# Tuning a minibinder against a CUB domain-containing protein

The starting design is a 63-residue minibinder that lays one strand along a strand of its target and rests a helix alongside. The target is a CUB domain-containing protein from Pristionchus entomophagus, possibly just one domain of it.

Target sequence: MEQSEKRPNLHLHRIFSPNFPLSIPNDQTCEYVIGTLEGTRARIKFPSYDCQSGTTLSLFDGLNGEEPFKTFTTNHPSPDRHYTATSNVLKIVFSANGTSAPIGTGWEADFTGI

Starting design: PRKIILDLGPDGEVIELDFPPKSPEEVRRAKERLEEALAREPRASDRDKENFRQIFDEAVARN

Predicted structure:
Amino acid sequence: MEQSEKRPNLHLHRIFSPNFPLSIPNDQTCEYVIGTLEGTRARIKFPSYDCQSGTTLSLFDGLNGEEPFKTFTTNHPSPDRHYTATSNVLKIVFSANGTSAPIGTGWEADFTGI
Amino acid sequence: PRKIILDLGPDGEVIELDFPPKSPEEVRRAKERLEEALAREPRASDRDKENFRQIFDEAVARN
């Protein structure tokens, strides 16, 4: 729905944390499952990341991984660093449970299949 | 809340499906939206479409 607009000269696609760029909704867990074409690996980077204490972002390789391969709490992803699944499925689990305001405006993520 | 995002490559569309967890009716509607989107994607092979269906089904089953 949100991506019904197609930009013929832009092949990267961007997703956003809930309510971005407004305040992150508190007491919420959101799951994003990214699937790319078979034979590719799902890759993501975070051009912006404004998430304070009480947030956790975890990256899982595939749907069946028991442990994330990357987790951000007080450490934040670097805007120029890519995080790559070994498969064409990457899952993001983002939780916000802040006890003090503000918890931030959230994140933007660019994804692609490589 | 859960989003499933399927990237059909540089020449294809991105299919984004939002649905609340644990609502069979909403899951059914999301599956219909998936099938409509796949039908509109002539560059995706039948195998690509089936792989995306499998991703959707597994993501839904994992509540």

Nothing here is measured in a lab: every structure and outcome is a computed prediction.

The binder's first strand makes backbone hydrogen bonds with target Glu31, Val33 and Gly35, setting binder Ile5 against target Ile15, Tyr32, Ile34 and Phe111. Its second helix covers target Leu37, Val89 and Leu63, while binder Arg47 forms a salt bridge with target Glu38. Each step mutates the parent sequence, the best design so far.

## Step 1: L6A

If the parent sequence acquires L6A, which way does predicted binding move?

Result: Sharply downward. Binder Leu6 only grazes target Gly35, as does alanine, yet the pose shifts and the helix loses packing against target Glu38 and Leu63. Leucine's bulk may brace the binder's own fold.

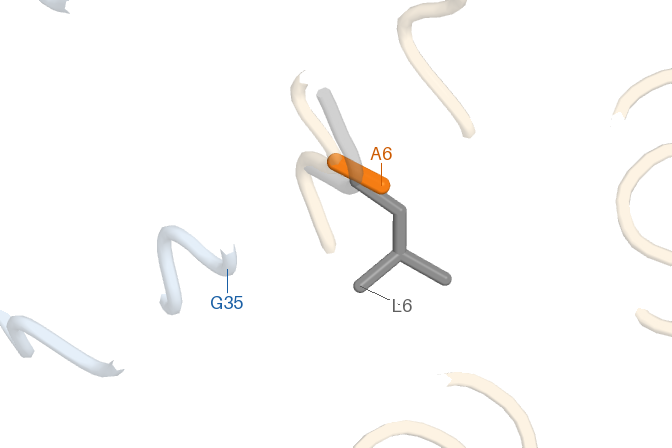
L6A beside target Gly35, with the old side chain gray, the new one orange and the target blue. Dashes in these pictures mark polar contacts in a single prediction; the discussion ignores those that don't recur across predictions.

## Step 2: P10L

Compared with the parent sequence, does P10L improve predicted binding?

Result: No, it declines. Neither residue at this binder loop position holds a target contact, but binder Ala59 loses target Leu63, suggesting an indirect effect.

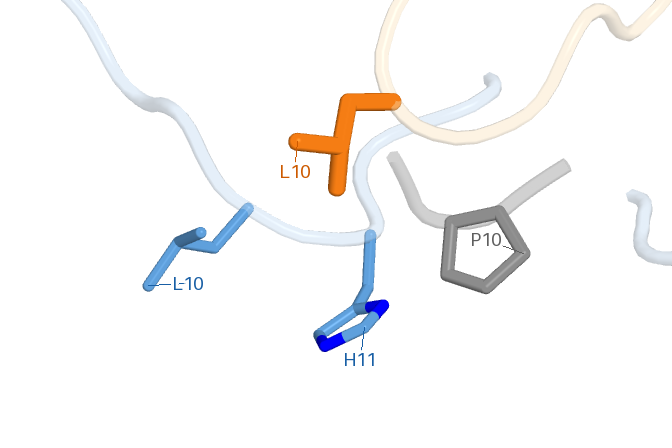
P10L near target Leu10 and His11.

## Step 3: P10N

Is the P10N variant predicted to bind less well than the parent sequence?

Result: Yes, less well. Polar asparagine finds no lasting partner either, and binder Ala59 again parts from target Leu63.

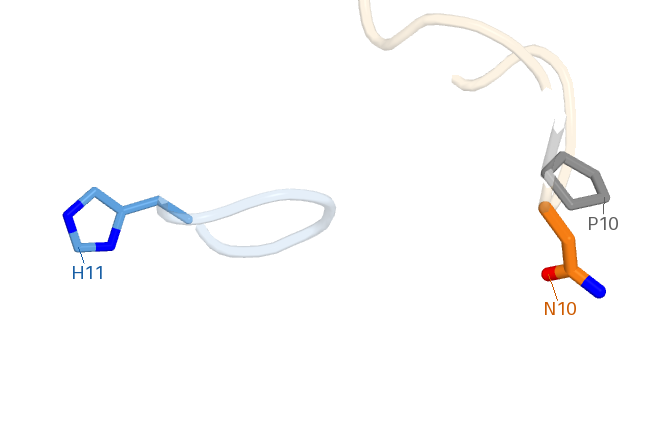
P10N near target His11.

## Step 4: L8Y

How does modelled binding shift, if at all, with L8Y?

Result: It shifts far downward. Leucine and tyrosine both just brush target Leu37 from this loop, but packing against target Thr36, His13 and Leu63 is lost elsewhere. The larger ring may disturb neighboring binder residues.

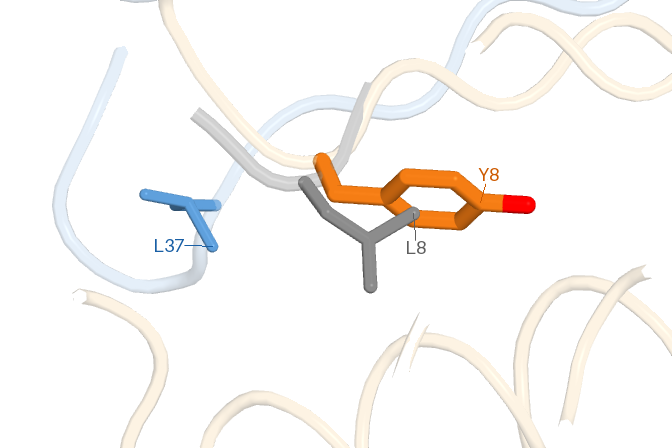
L8Y beside target Leu37.

## Step 5: I55V

Is it correct that I55V outperforms the parent sequence in predicted binding?

Result: No, it underperforms. Ile55 in the binder's helix rests on target Val89, whereas valine, one carbon shorter, hardly reaches it. Binder Asn51 also stops packing against target Glu38. This hydrophobic spot seems to need isoleucine's length.

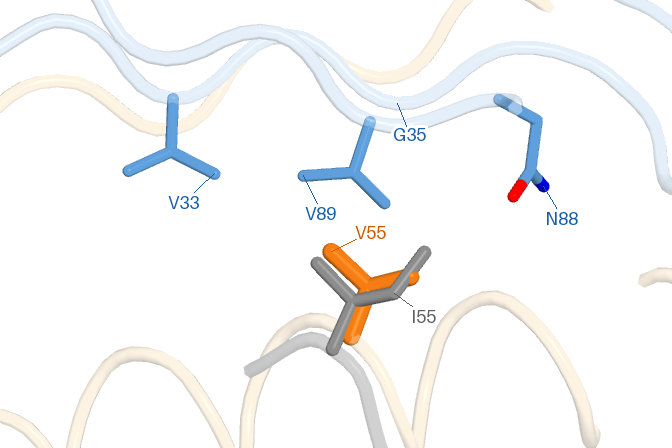
I55V among target Val33, Gly35, Asn88 and Val89.

## Step 6: P10G

Does P10G outperform the parent sequence at computed binding?

Result: No, it underperforms. Glycine adds only a faint touch on target His13. Since hydrophobic, polar and flexible replacements all fall short, proline's rigid backbone probably shapes this loop.

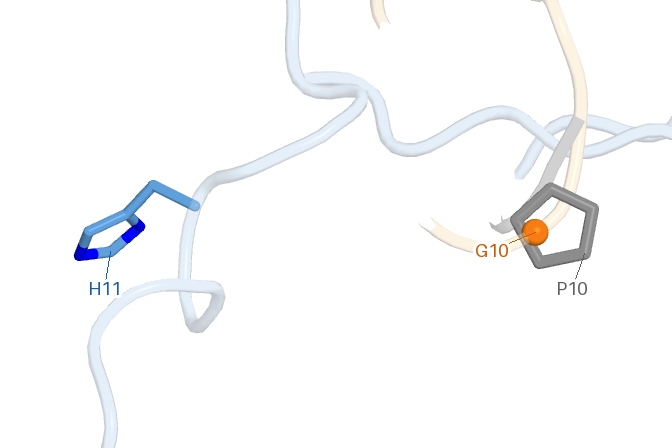
P10G near target His11.

## Step 7: D7P

Suppose the parent sequence acquires D7P: where does predicted binding go?

Result: Upward, and D7P is carried forward. Binder Asp7, on the first strand, lies against target His13, Thr36 and Phe111 and bonds to the backbone of target Gly35. Proline, which lacks an amide hydrogen, loses that bond and touches the target only lightly. The pose shifts, bringing binder Leu6 onto target Gly35 and binder Arg2 onto target Val33, while binder Pro1 and Val14 lose contacts. A stiffer strand and altered seating may outweigh the losses.

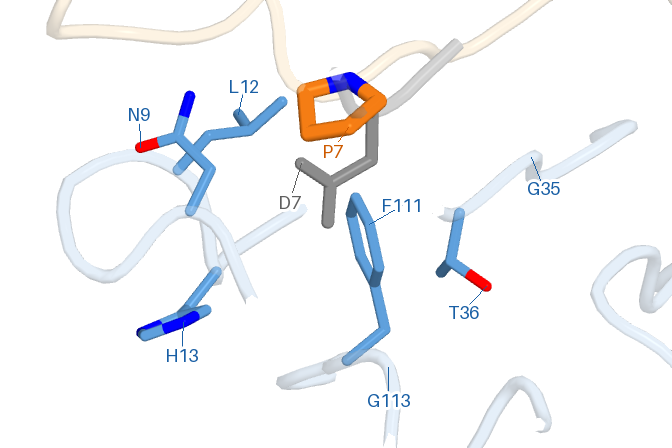
D7P with nearby target residues, including His13, Gly35, Thr36 and Phe111.

## Step 8: E13R

Does E13R improve predicted binding over the new parent sequence?

Result: No, it declines steeply. Neither side chain engages the target steadily from this loop, yet binder Leu6 loses target Gly35 and binder Ala59 loses target Val33. Direct contacts do not explain why this charge reversal costs so much.

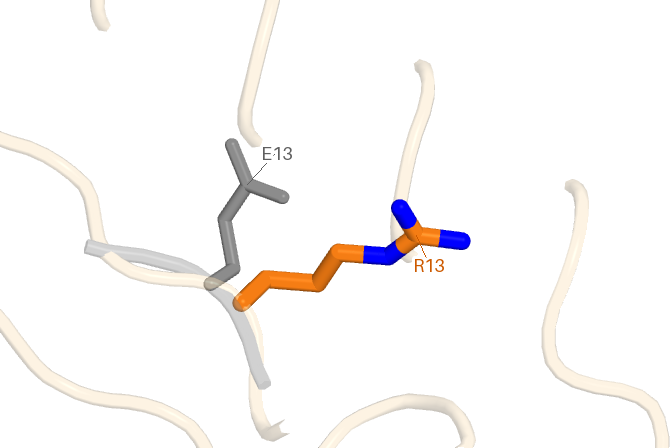
E13R, with no target residue close enough to draw.

## Step 9: R2M and A44L

Is the variant with R2M and A44L expected to bind less well?

Result: No, about as well, so the parent sequence stays. On the first strand, methionine keeps arginine's packing on target Val33 and gives up the salt bridge to target Glu31, but also removes a positive charge near target Lys91. Binder Leu44, in a loop, merely skims target Leu37. Gains and losses may cancel.

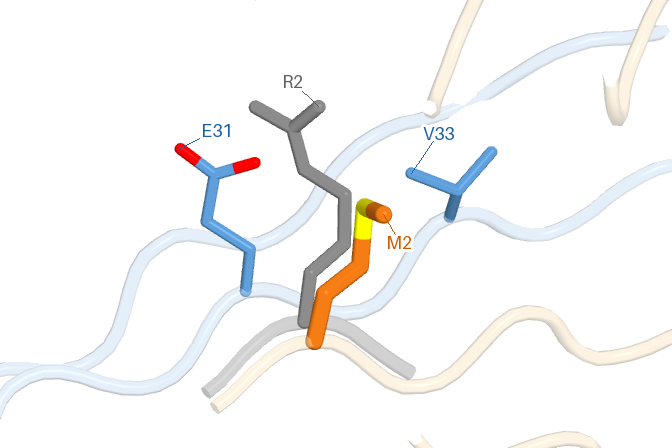
R2M beside target Glu31 and Val33.

## Step 10: R2M and P20N

How does predicted binding shift when R2M comes with P20N?

Result: It shifts upward, and both mutations join the parent sequence. Binder Met2 now rests on target Glu31 without a salt bridge, and binder loop position 20 still has no stable target contact. The pose moves: binder Pro10 meets target His11 and binder Arg62 packs against target Asn64, while contacts with target Ile34 and Thr36 lapse. Neither mutation is tested alone, so the credit belongs to the pair.

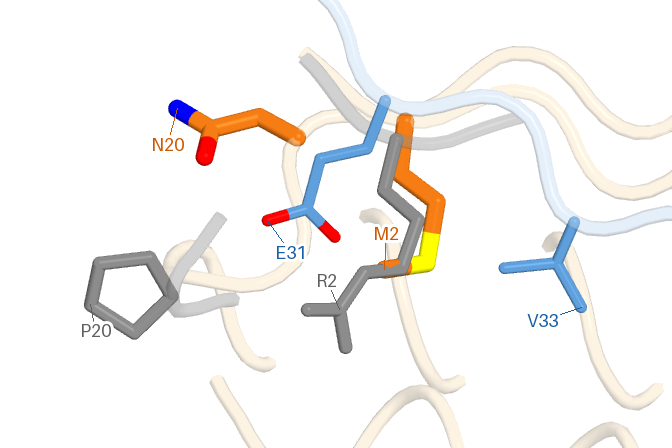
R2M and P20N, with target Glu31 and Val33.

## Step 11: K3N and E58D

Is it fair to say that K3N with E58D beats the parent sequence in predicted binding?

Result: No, they are on par, and neither mutation is kept. Binder Asn3 retains lysine's backbone bonds to target Glu31 and Val33 and its packing on target Tyr32. In the binder's helix, either acidic residue at position 58 only grazes target Leu63.

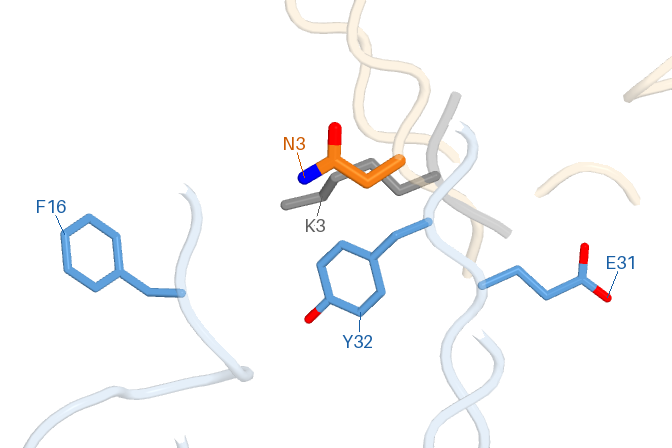
K3N near target Phe16, Glu31 and Tyr32.

## Step 12: K3F

Does K3F outperform the parent sequence at modelled binding?

Result: No, they perform alike, and lysine stays. Phenylalanine preserves the existing contacts and adds target Cys30, to no evident benefit. Binder position 3 seems to contribute mainly through its backbone.

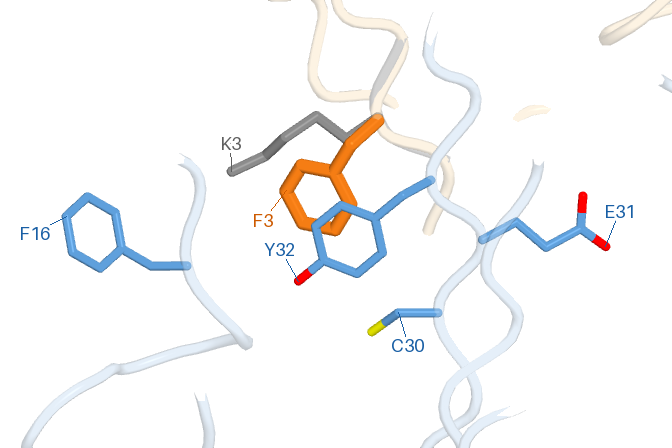
K3F near target Phe16, Cys30, Glu31 and Tyr32.

## Step 13: I5K

If the parent sequence takes on I5K, which way does predicted binding move?

Result: Far downward. Binder Ile5 nestles against target Ile15, Tyr32 and Phe111. Lysine keeps the strand pairing and even bonds to the backbone of target Arg14, but loses target Tyr32. Placing a charge in this hydrophobic patch probably costs more than a hydrogen bond repays.

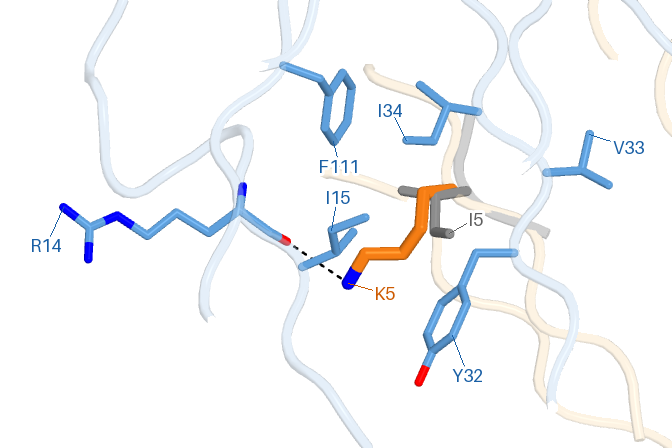
I5K among target residues including Arg14, Ile15, Tyr32 and Phe111.

## Step 14: P7N and A59L

Do P7N and A59L together improve predicted binding?

Result: No, it declines greatly. In the current parent sequence, binder Pro7 sits on target His13 and Phe111; asparagine restores the backbone bond to target Gly35 but loses the histidine. Binder Leu59 contacts target Val33 and Leu63, as alanine does. Lost rigidity or crowding under the helix could be responsible, and this step cannot separate them.

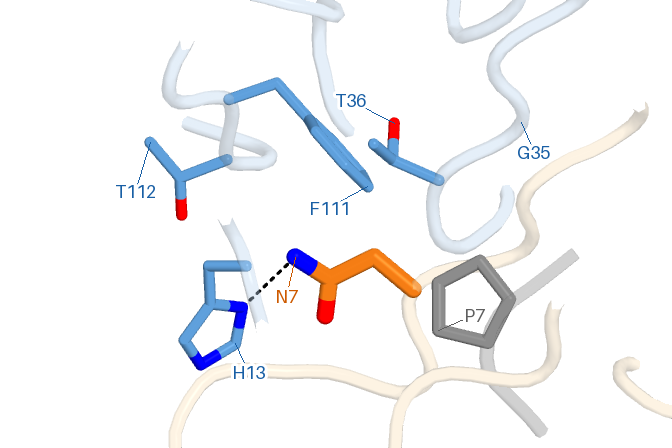
P7N near target His13, Gly35, Thr36, Phe111 and Thr112.

## Step 15: A59G

Is the A59G variant predicted to bind less well?

Result: Yes, less well. The methyl group of binder Ala59 fits against target Val33 and Leu63, while glycine keeps only a trace of the latter contact. Glycine may also loosen the helix.

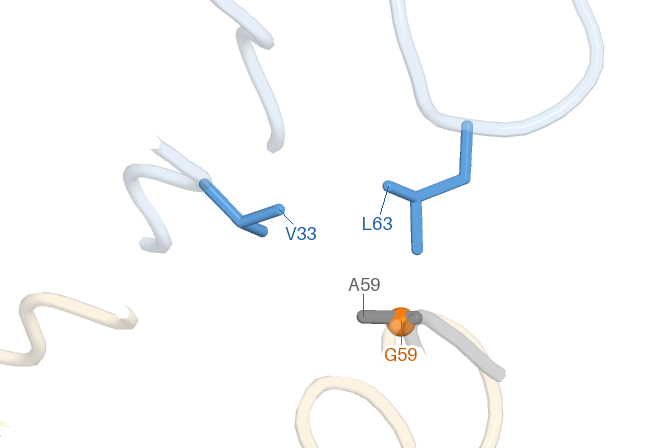
A59G beside target Val33 and Leu63.

## Step 16: R62E

How does computed binding shift, if at all, with R62E?

Result: It hardly shifts, so arginine stays. At this helix position, glutamate gives up packing on target Asn64 and a hydrogen bond to the backbone of target Leu63, yet still leans on that leucine. The lost contacts appear dispensable.

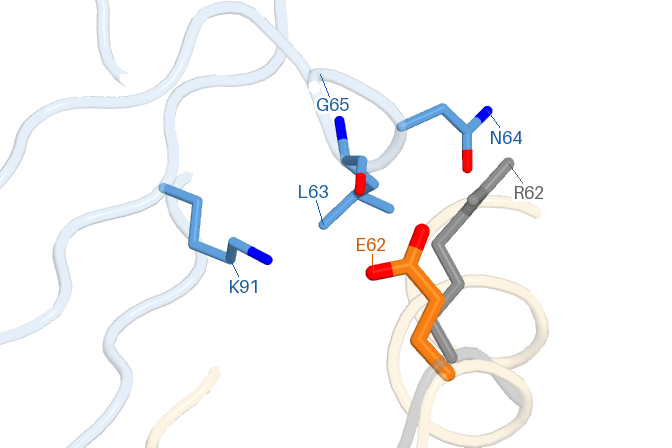
R62E near target Leu63, Asn64, Gly65 and Lys91.

## Step 17: K3N and E58L

Is it correct that K3N with E58L outperforms the parent sequence in predicted binding?

Result: No, performance is on par, and both are dropped. Binder Asn3 again preserves the strand pairing. Binder Leu58 settles onto target Leu63, which glutamate only brushes, but other contacts are traded, including the loss of binder Ala59 on target Val33. Added hydrophobic contact does not guarantee a gain.

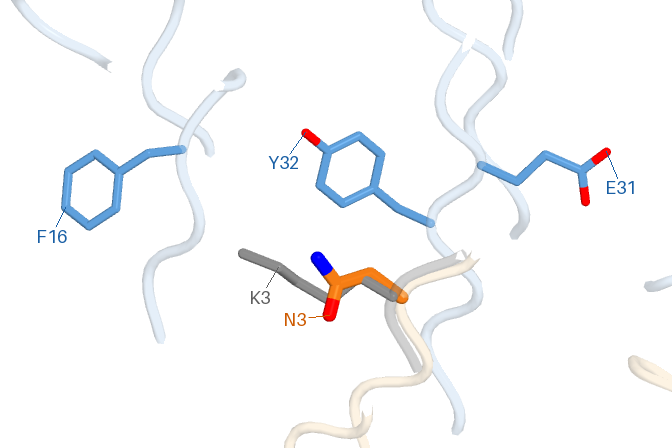
K3N beside target Phe16, Glu31 and Tyr32.

## Step 18: E16K

Does E16K outperform the parent sequence at predicted binding?

Result: Yes, it outperforms and is kept. On the binder's second strand, both glutamate and lysine scarcely reach target Arg14, and charge alone would favor glutamate there. Elsewhere, binder Lys3 gains target Cys30, and binder Phe52 trades target Leu37 for Thr36. The contacts offer no clear explanation.

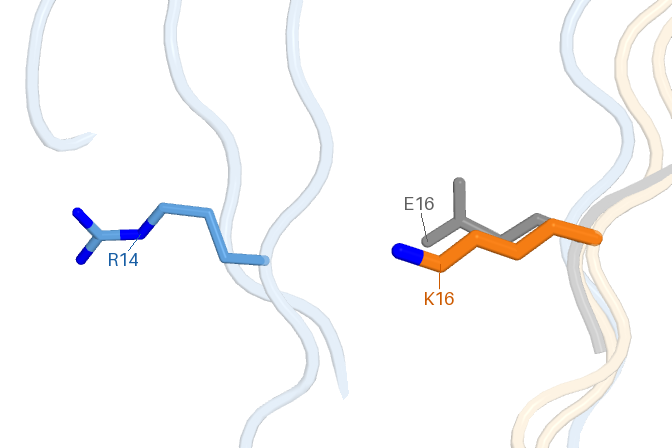
E16K near target Arg14.

## What this target wants

The best design carries R2M, D7P, E16K and P20N. It is predicted to bind far better than the start, with a confidently modelled interface.

Final design: PMKIILPLGPDGEVIKLDFNPKSPEEVRRAKERLEEALAREPRASDRDKENFRQIFDEAVARN

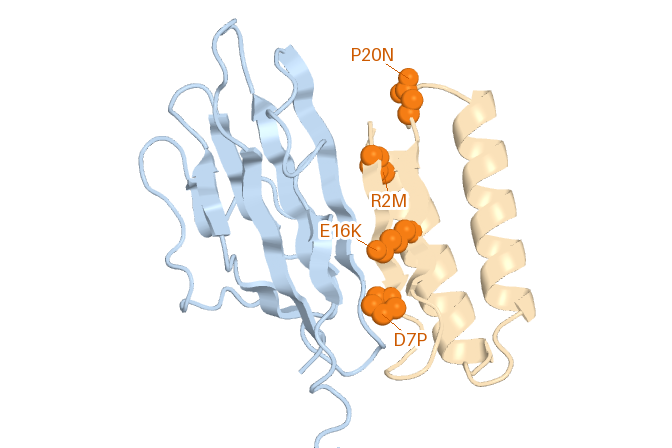
The final complex, with the target pale blue, the binder pale orange and side chains that differ from the start as orange spheres.

The predictions favor a binder strand that pairs with target Glu31, Val33 and Gly35. Binder position 3 accepts varied side chains, but position 5 prefers hydrophobic isoleucine to a charge against target Ile15 and Phe111. Proline suits binder positions 7 and 10, beside target His13 and His11 respectively.

On the helix, they favor binder Ile55 on target Val89 and binder Ala59 on target Val33; trimming either lowers predicted binding. Binder Arg47 retains its salt bridge to target Glu38, though it is never varied, while binder positions 58 and 62 tolerate the changes tried.

Residues with little target contact matter too. In the binder, the predictions favor lysine at position 16 and the pairing of Met2 with Asn20, and they argue against shrinking Leu6, putting tyrosine at position 8 or reversing the charge of Glu13.